Researcher: The target is a bacterial restriction endonuclease: MEAAETFSHRYGQEVVKARALRDEVLASVSSDEIGMARGHASRINEAIRSRLASSGWALDPRVHTGFNLDVNAIKDRVGLTVQTGNVTRAFYDLLKFQVMHLHDRIDAAVLVVPTHGASRALGSNIANFNRVTKELGLFKHIITVPCWVLGIDEEGGGA

The starting design is a 79-residue minibinder: GLHYSGSSPADIEALRVELERIIALDHPDLAEVTVDAVEDEEGRRKVRARFFSKKKGDFTKLVAETPDAVLAKVREALR

The two are predicted to dock like this:
Amino acid sequence: MEAAETFSHRYGQEVVKARALRDEVLASVSSDEIGMARGHASRINEAIRSRLASSGWALDPRVHTGFNLDVNAIKDRVGLTVQTGNVTRAFYDLLKFQVMHLHDRIDAAVLVVPTHGASRALGSNIANFNRVTKELGLFKHIITVPCWVLGIDEEGGGA
Amino acid sequence: GLHYSGSSPADIEALRVELERIIALDHPDLAEVTVDAVEDEEGRRKVRARFFSKKKGDFTKLVAETPDAVLAKVREALR
């Protein structure tokens, strides 16, 4: 498992780098022990969460007071979510980040999704890098939070 | 209800367009202008302008109660 593709929406990658978080985010999604296959979504999510926690990320921050909604992690005003589920949930994750940004909780977000190839291996209608990054272009004036999108695949896999 | 504060979606967009024009003319090191209606911790409505500084490698943000107040802050910051 590794970040095989990356996309910077509204300078999201640059903000993550400015917080000195770029390398630990890339490290959190890197593993030679975890593959991209059906039934692996929980292992992928747990491995990334465990590594983020070990790097000092707070897990499951609330999106907003009074709602039972969260994102996966936050550190230094950067939110992060791993989305290995249905593609529509990736856009719900972007809406969550947008709300947090409008309430001055985050300056940027990281969205970790499978590559197109890895999404097909994980299941049907799974979130994928190509669709998310293309549709972020369509939604540019709606999703204003700077966002770094990572496409994860097996090691040596890729676009 | 209707709001008469002068911070309508149209006023927010007009500010964004004006800031893009100012930056494009005089500040080629700045990019990615956004303007948002935001809320502070007390639920008070504010207007926030952001633009990316290629020199800083990060966003500058300026917050005020109205679009005109934000524009004034931006003009002062860019002197």
């Amino acid at each position: 498992m590794e970040a095989a593709e990356t996309f910077s929406h509204r300078y999201g990658q640059e903000v993550v780098k400015a917080r000195a978080l770029r390398d630990e985010v890339l490290a959190s999604v890197s593993s030679d022990e975890i593959g991209m296959a059906r039934g692996h979504a929980s292992r992928i999510n747990e491995a990334i969460r465990s590594r983020l926690a070990s790097s000092g990320w707070a897990l499951d921050p609330r999106v907003h007071t009074g709602f039972n909604l969260d994102v996966n992690a936050i550190k230094d005003r950067v939110g992060l979510t791993v989305q290995t589920g249905n593609v529509t949930r990736a856009f719900y994750d972007l809406l969550k980040f947008q709300v947090m940004h409008l309430h001055d909780r985050i300056d940027a977000a990281v969205l970790v999704v499978p590559t197109h190839g890895a999404s097909r291996a994980l299941g049907s209608n799974i979130a994928n890098f190509n669709r998310v990054t293309k549709e972020l272009g369509l939604f540019k004036h709606i999703i204003t939070v700077p966002c770094w999108v990572l496409g994860i695949d097996e090691e040596g896999g890729g676009a | 209800g209707l709001h008469y504060s002068g911070s309508s979606p149209a006023d927010i967009e007009a500010l964004r367009v004006e800031l893009e024009r100012i930056i494009a003319l005089d500040h080629p090191d700045l990019a990615e202008v956004t303007v948002d209606a935001v809320e502070d911790e007390e639920g008070r409505r504010k207007v926030r302008a952001r633009f990316f500084s290629k020199k800083k490698g990060d966003f500058t943000k300026l917050v005020a109660e109205t679009p005109d107040a934000v524009l004034a802050k931006v003009r002062e910051a860019l002197r």

How does it sit?

Modeller: All structures and binding outcomes here are computed, not measured, and may be mistaken. The binder lays three strands against the target. The first touches target Leu102 and Thr144, the second His101, Tyr11 and Glu14, and the third a stretch including Val15, Arg19 and Pro146. From a loop, binder Glu32 forms salt bridges with target Arg10 and Lys140.

Researcher: The first trial is V33T/F52V. Binder Val33 grazes target Arg10, and Phe52, on the second strand, rests against Tyr11 and Glu14. Would the pair tighten or loosen the grip?

Modeller: Loosen it greatly, by prediction. No reliable pose emerges, so there are no new contacts to read. Losing the aromatic ring is a plausible cause, but neither replacement is isolated.

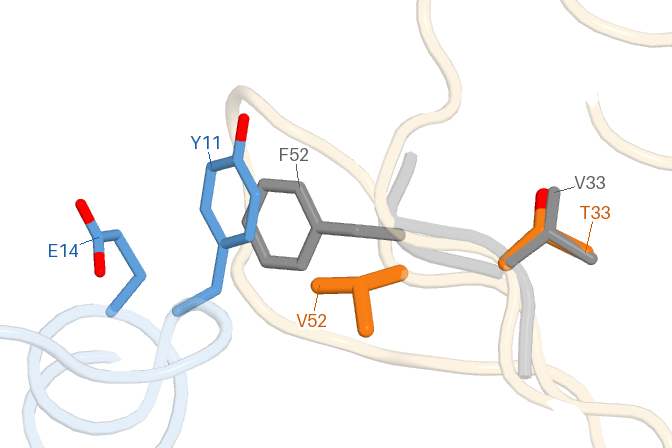
V33T/F52V near target Tyr11 and Glu14, with old side chains gray, new ones orange and target residues blue. Here and below, any dashes link polar atoms that lie close in one sampled model; the description keeps to bonds found in a majority of the models.

Researcher: On the binder's third strand, Gly57 skims target Glu14 and Ala18, while Asp58 touches Ala18 and pairs with Arg19. What's the likely effect of G57D/D58E?

Modeller: Likely a large loss in binding. Glu58 keeps the salt bridge but leaves Ala18, and Asp57 adds only glancing contact. The longer acid may fit poorly, or the added charge may sit badly near Glu14.

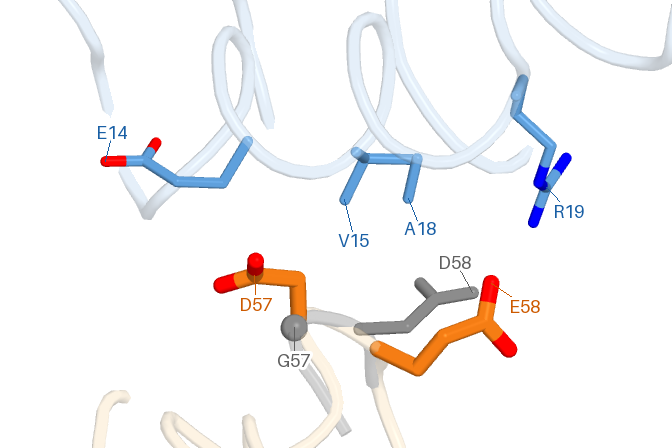
G57D/D58E with target Glu14, Val15, Ala18 and Arg19.

Researcher: Binder Ala37 brushes target Leu102, and Arg50 lies against His101, hydrogen-bonding to it and to the Thr144 backbone. Sort A37I/R50Q: stronger binder, weaker binder, or no change?

Modeller: Stronger binder, as modelled, and it becomes the incumbent, the design later trials build on. Ile37 still only brushes Leu102, and Gln50 keeps just the His101 hydrogen bond. These contacts don't explain the gain.

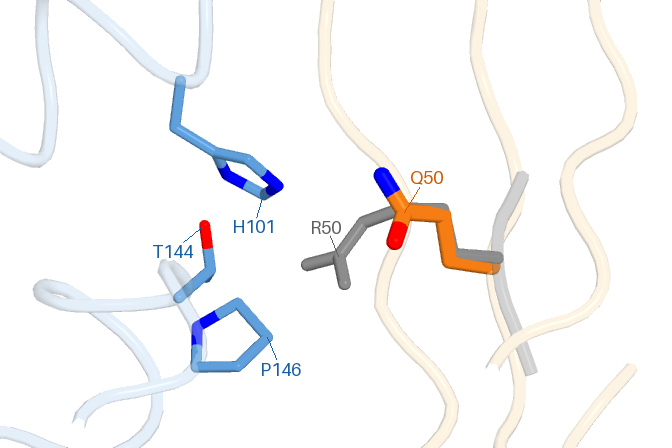
R50Q with target His101, Thr144 and Pro146.

Researcher: D58N/F59L changes the binder aspartate paired with target Arg19, and the phenylalanine lying on target Tyr11, Val15 and Pro146. If built, would it beat the incumbent?

Modeller: Probably not; it is predicted to fall short. Leu59 touches target Val15, Asp107 and Pro146, but Asn58 holds no lasting contact. A neutral amide cannot form the salt bridge, which may be the cost.

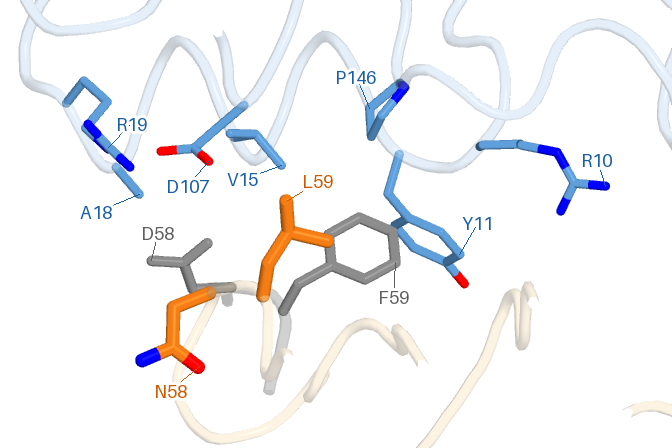
D58N/F59L with target Tyr11, Val15, Ala18, Arg19, Asp107 and Pro146.

Researcher: Besides its salt bridges, binder Glu32 leans on target Arg10 and Tyr11, while Gln50 bonds to His101. Would E32L/Q50E tighten or loosen the grip?

Modeller: Loosen it sharply, the prediction says. Leu32 loses the bridges and hardly reaches Tyr11. Glu50 keeps its hydrogen bond but brings negative charge near target Asp107, so both replacements plausibly worsen the charge match.

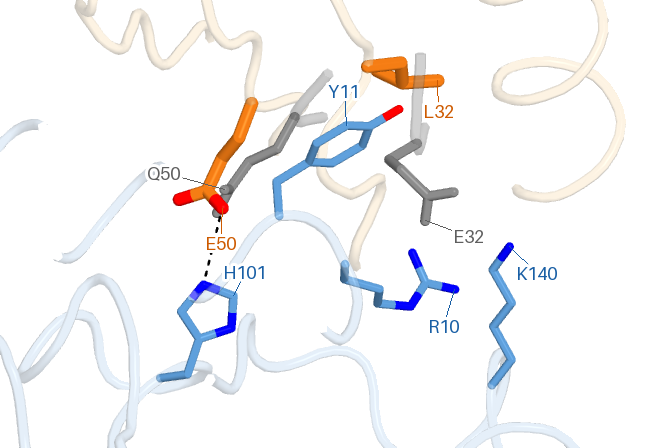
E32L/Q50E with target Arg10, Tyr11, His101 and Lys140.

Researcher: Binder Ala31, in the loop, touches target Tyr11, and Phe59 covers Tyr11, Val15 and Pro146. What's the likely effect of A31V/F59L?

Modeller: A predicted gain in binding, and both carry forward. Val31 stays on Tyr11, while Leu59 meets Val15, Asp107 and Pro146. Binder Asp36, Phe52 and Lys54 gain packing with target Thr144, Val15 and Tyr11 respectively, suggesting a snugger fit. Since F59L works here, D58N looks like the liability in the earlier pairing.

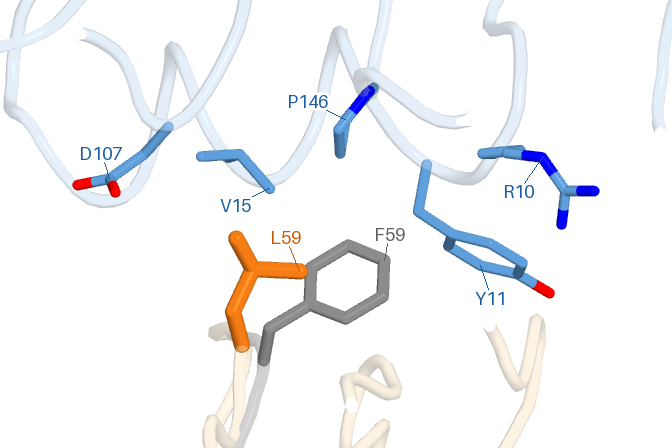
F59L with target Arg10, Tyr11, Val15, Asp107 and Pro146.

Researcher: Binder Arg48, on the second strand, lies along target His101 and hydrogen-bonds to its side chain and backbone. Loop residue Lys54 touches target Tyr11. Is R48V/K54R stronger, weaker or unchanged?

Modeller: Much weaker, as computed. Val48 only grazes target Leu102, Arg54 scarcely meets Tyr11, and binder Glu39 loses a backbone hydrogen bond to Leu102. Valine's short, nonpolar side chain probably cannot replace arginine's hold on His101.

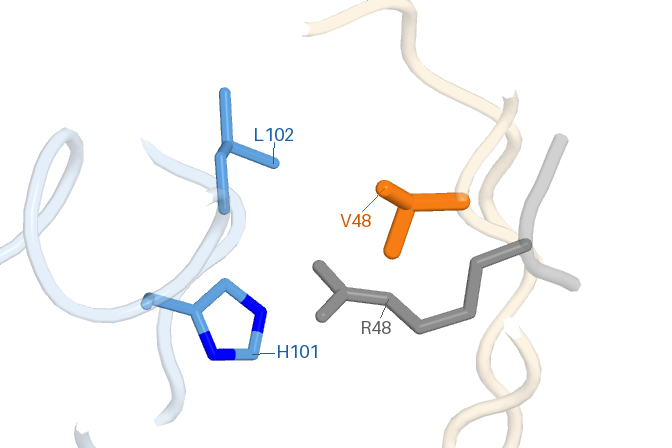
R48V with target His101 and Leu102.

Researcher: Binder Glu39, on the first strand, has that backbone bond and touches target His103. Asp58 meets target Ala18 and Arg19. Assuming E39D/D58V were built, would it beat the incumbent?

Modeller: Probably not; it is expected to fall far short. Asp39 keeps only faint contact with Leu102 and His103, and Val58 has no stable partner. Weakening two separate attachments probably explains it.

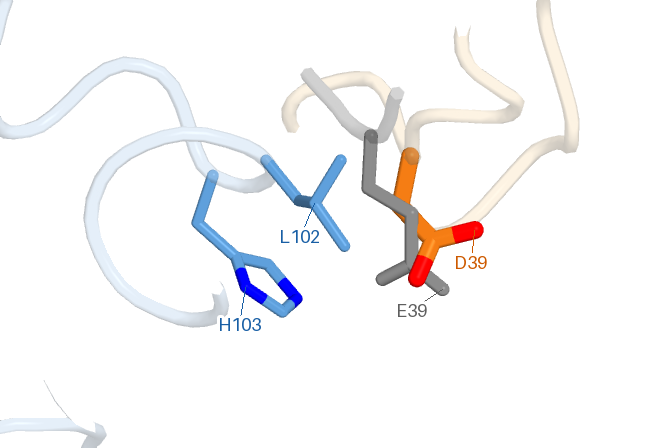
E39D with target Leu102 and His103.

Researcher: In the incumbent, Gln50 now only skims target His101, Thr144 and Pro146, as Gly57 does Glu14 and Ala18. Would Q50R/G57P tighten or loosen the grip?

Modeller: Loosen it considerably, as modelled. Arg50 regains its hydrogen bonds and touches Pro146, but sits near the target's positive Arg10, and binder Thr34, Asp36 and Lys54 lose packing. Pro57 just brushes Ala18. Charge repulsion and a proline disturbing the strand could both contribute.

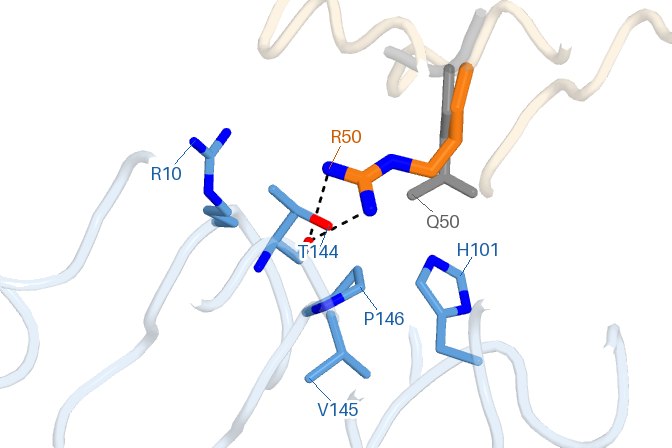
Q50R with target Arg10, His101, Thr144 and Pro146.

Researcher: V31A/Q50R restores two starting residues, replacing the valine on target Tyr11 and that lightly engaged glutamine. What's the likely effect?

Modeller: Likely a loss in binding. Ala31 still touches Tyr11. Arg50 again bonds to target His101 and Thr144 close to Arg10, while binder Thr34 leaves Arg10 and Asp36 leaves Thr144. Arginine may cost its neighbours more than it adds, though the smaller alanine could share the blame.

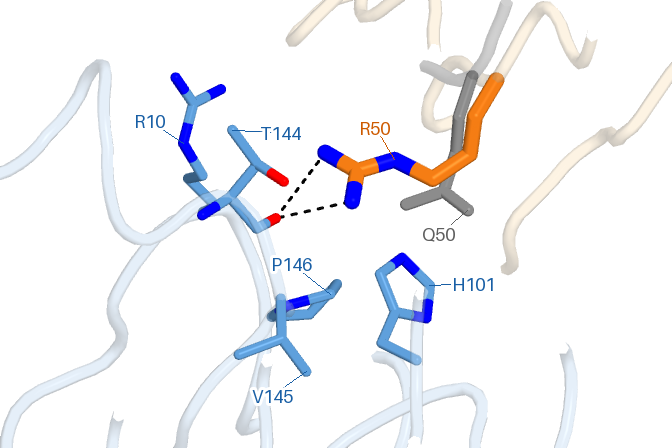
Q50R beside target Arg10, His101, Thr144 and Pro146.

Researcher: Binder Lys61, on the third strand, bridges target Asp104 and Asp107 near Arg77, while Gly57 hardly touches anything. Which bin for G57W/K61R: stronger, weaker or no change?

Modeller: Far weaker, by prediction. Trp57 gains packing against target Tyr11 and Glu14, but Arg61 loses Asp107, and binder Thr34 and Asp36 lose contacts. The added bulk may shift the sheet out of place.

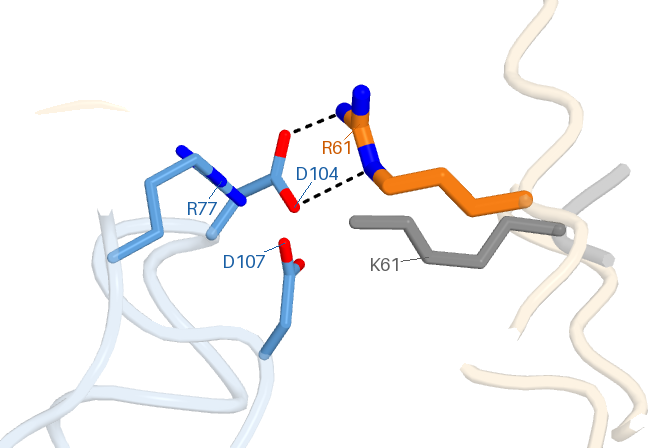
K61R with target Arg77, Asp104 and Asp107.

Researcher: Binder Glu32 pairs with target Arg10 and Lys140, and Leu59 sits on Val15, Asp107 and Pro146. Would E32Q/L59M, if built, outdo the incumbent?

Modeller: Probably not; its modelled binding falls far short. Gln32 keeps the packing and hydrogen-bonds to Arg10, but forms no salt bridge, and Met59 loses Asp107. Glutamine is close to glutamate in shape, which hints that the charge matters.

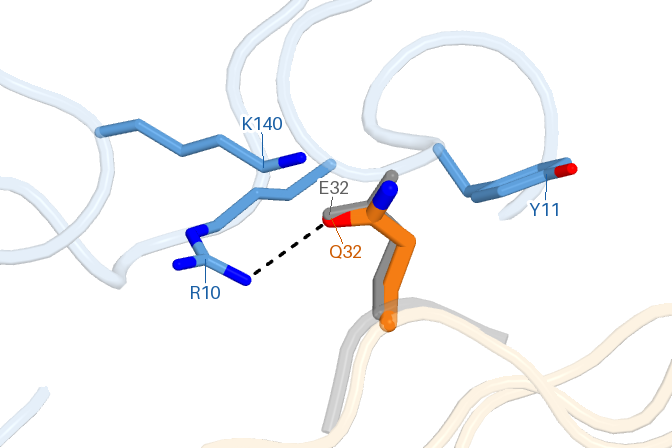
E32Q with target Arg10, Tyr11 and Lys140.

Researcher: R16E/L59K changes that same leucine and the binder's first-helix Arg16, which grazes target His141. Would it tighten or loosen the grip?

Modeller: Loosen it greatly, as computed. Glu16 makes no lasting contact. Lys59 keeps touching target Val15 and Asp107 and hydrogen-bonds to His101 and the Asp107 backbone, but leaves Pro146. Those bonds may not repay placing a charge against a partly nonpolar patch.

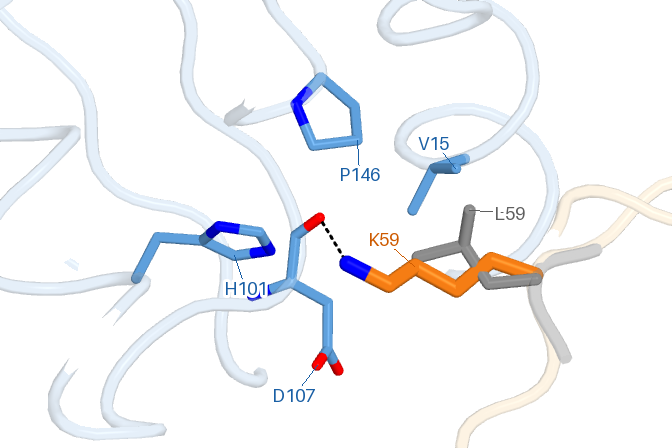
L59K with target Val15, His101, Asp107 and Pro146.

Researcher: E39D/D58E preserves both charges, at binder Glu39 beside target Leu102 and His103, and at Asp58 beside Ala18 and Arg19. What's the likely effect?

Modeller: A large predicted loss. Asp39 touches His103 but lacks the backbone bond, Glu58 finds no steady partner, and binder Leu59 slips off target Pro146. Side-chain length seems to matter even when charge is kept.

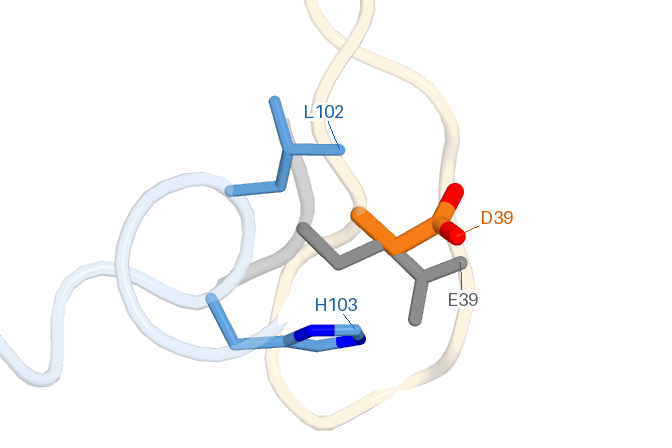
E39D beside target Leu102 and His103.

Researcher: Binder Asp36, on the first strand, touches target Leu102 and hydrogen-bonds to Thr144, and Glu32 holds its salt bridges. Sort E32V/D36Q: stronger, weaker or no change?

Modeller: Much weaker, in the prediction. Val32 has no stable contact, and Gln36 keeps the hydrogen bond without the packing. Losing the loop's acid is again a likely contributor.

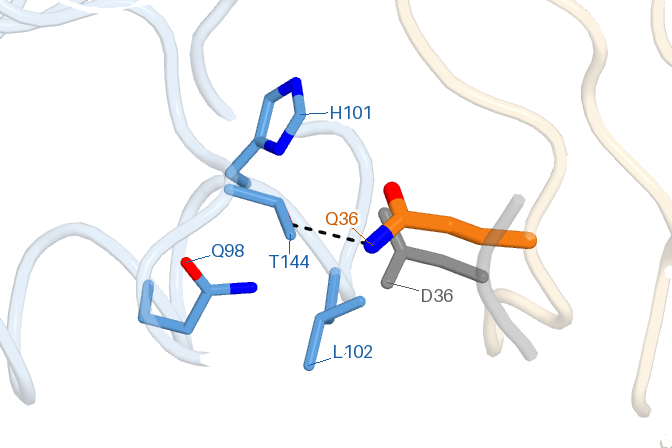
D36Q with target Gln98, His101, Leu102 and Thr144.

Researcher: E32W/L59I replaces that bridging glutamate and the leucine on target Val15, Asp107 and Pro146. If built, would it beat the incumbent?

Modeller: Probably not; it is predicted to trail badly. Trp32 lies against target Arg10, Tyr11 and Pro146, while Ile59 keeps only Asp107. Aromatic packing may be a poor substitute for salt bridges, and isoleucine's branch near the backbone may fit less well.

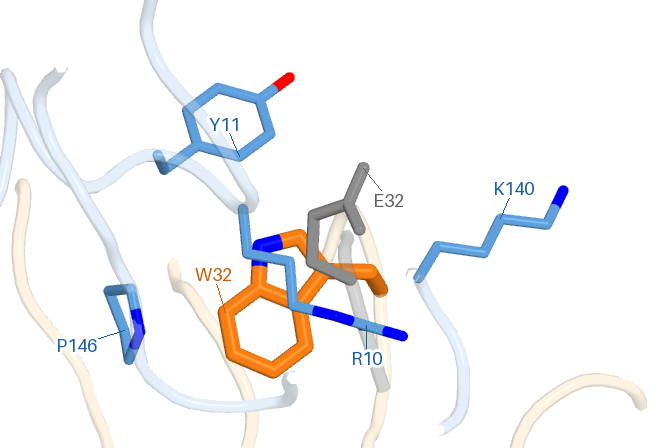
E32W with target Arg10, Tyr11, Lys140 and Pro146.

Researcher: Binder Asp36 meets target Leu102 and Thr144, and Glu39 meets Leu102 and His103. Would D36N/E39K tighten or loosen the grip?

Modeller: Neither, likely; predicted binding is about level, so the incumbent stays. Asn36 and Lys39 keep the same contacts. Charge seems dispensable here, presumably because asparagine mimics aspartate's shape and position 39 hydrogen-bonds through its backbone.

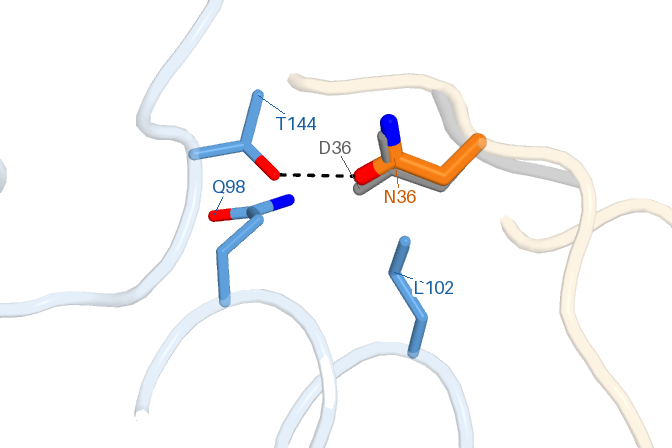
D36N with target Gln98, Leu102 and Thr144.

Researcher: D36Y/F52L changes that same aspartate and binder Phe52, which covers target Tyr11, Glu14 and Val15. What's the likely effect?

Modeller: Likely a large loss in binding. Tyr36 adds packing and a hydrogen bond with target His101, but Leu52 leaves Glu14. Binder Glu32 also loses target Lys140, and Val38 loses Leu102. Tyrosine may crowd the sheet while leucine underfills the ring's place.

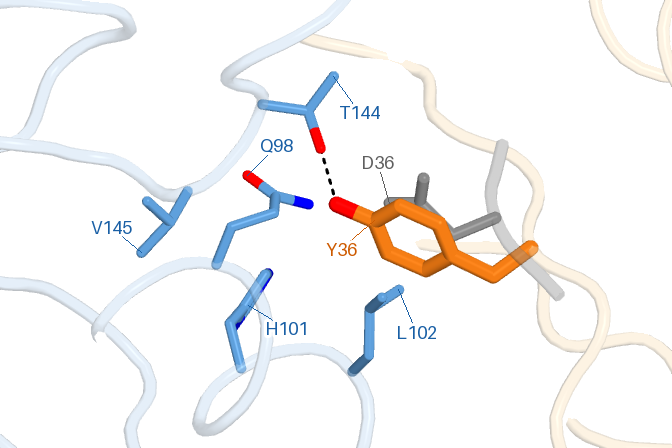
D36Y with target Gln98, His101, Leu102 and Thr144.

Researcher: Which design comes out best overall?

Modeller: The one carrying A31V/A37I/R50Q/F59L, predicted to bind far better than the start, with a confidently modelled interface: GLHYSGSSPADIEALRVELERIIALDHPDLVEVTVDIVEDEEGRRKVRAQFFSKKKGDLTKLVAETPDAVLAKVREALR

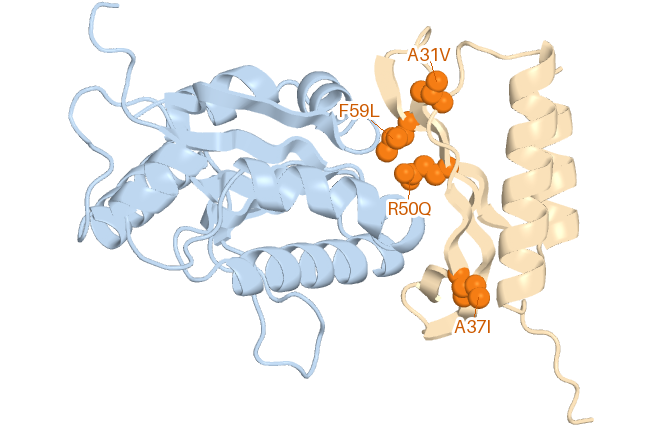
The final complex, with the target pale blue, the binder pale orange and side chains that differ from the start as orange spheres.

Researcher: What does this target want from a binder?

Modeller: The predictions favor matched charges around fitted packing, though paired replacements leave each position's share uncertain. Binder Glu32 should face target Arg10 and Lys140, the short Asp58 should face Arg19, and Lys61 should reach Asp104 and Asp107. Binder Arg48 supplies a long hydrogen-bonding side chain for target His101.

For packing, they favor binder Val31 and the aromatic Phe52 on target Tyr11, and Leu59 on Val15 and Pro146. Along the binder's first strand, Thr34, Val38, a compact aspartate or asparagine at 36, and a long glutamate or lysine at 39 hold the target surface around Leu102 and Thr144. At 50, they lean toward neutral glutamine over either charge.

They argue against removing the acid at 32, changing Asp58, shortening 39, 48 or 52, and replacing Gly57. Extra contacts from one large side chain are no assurance of better predicted binding, as they often come with losses elsewhere.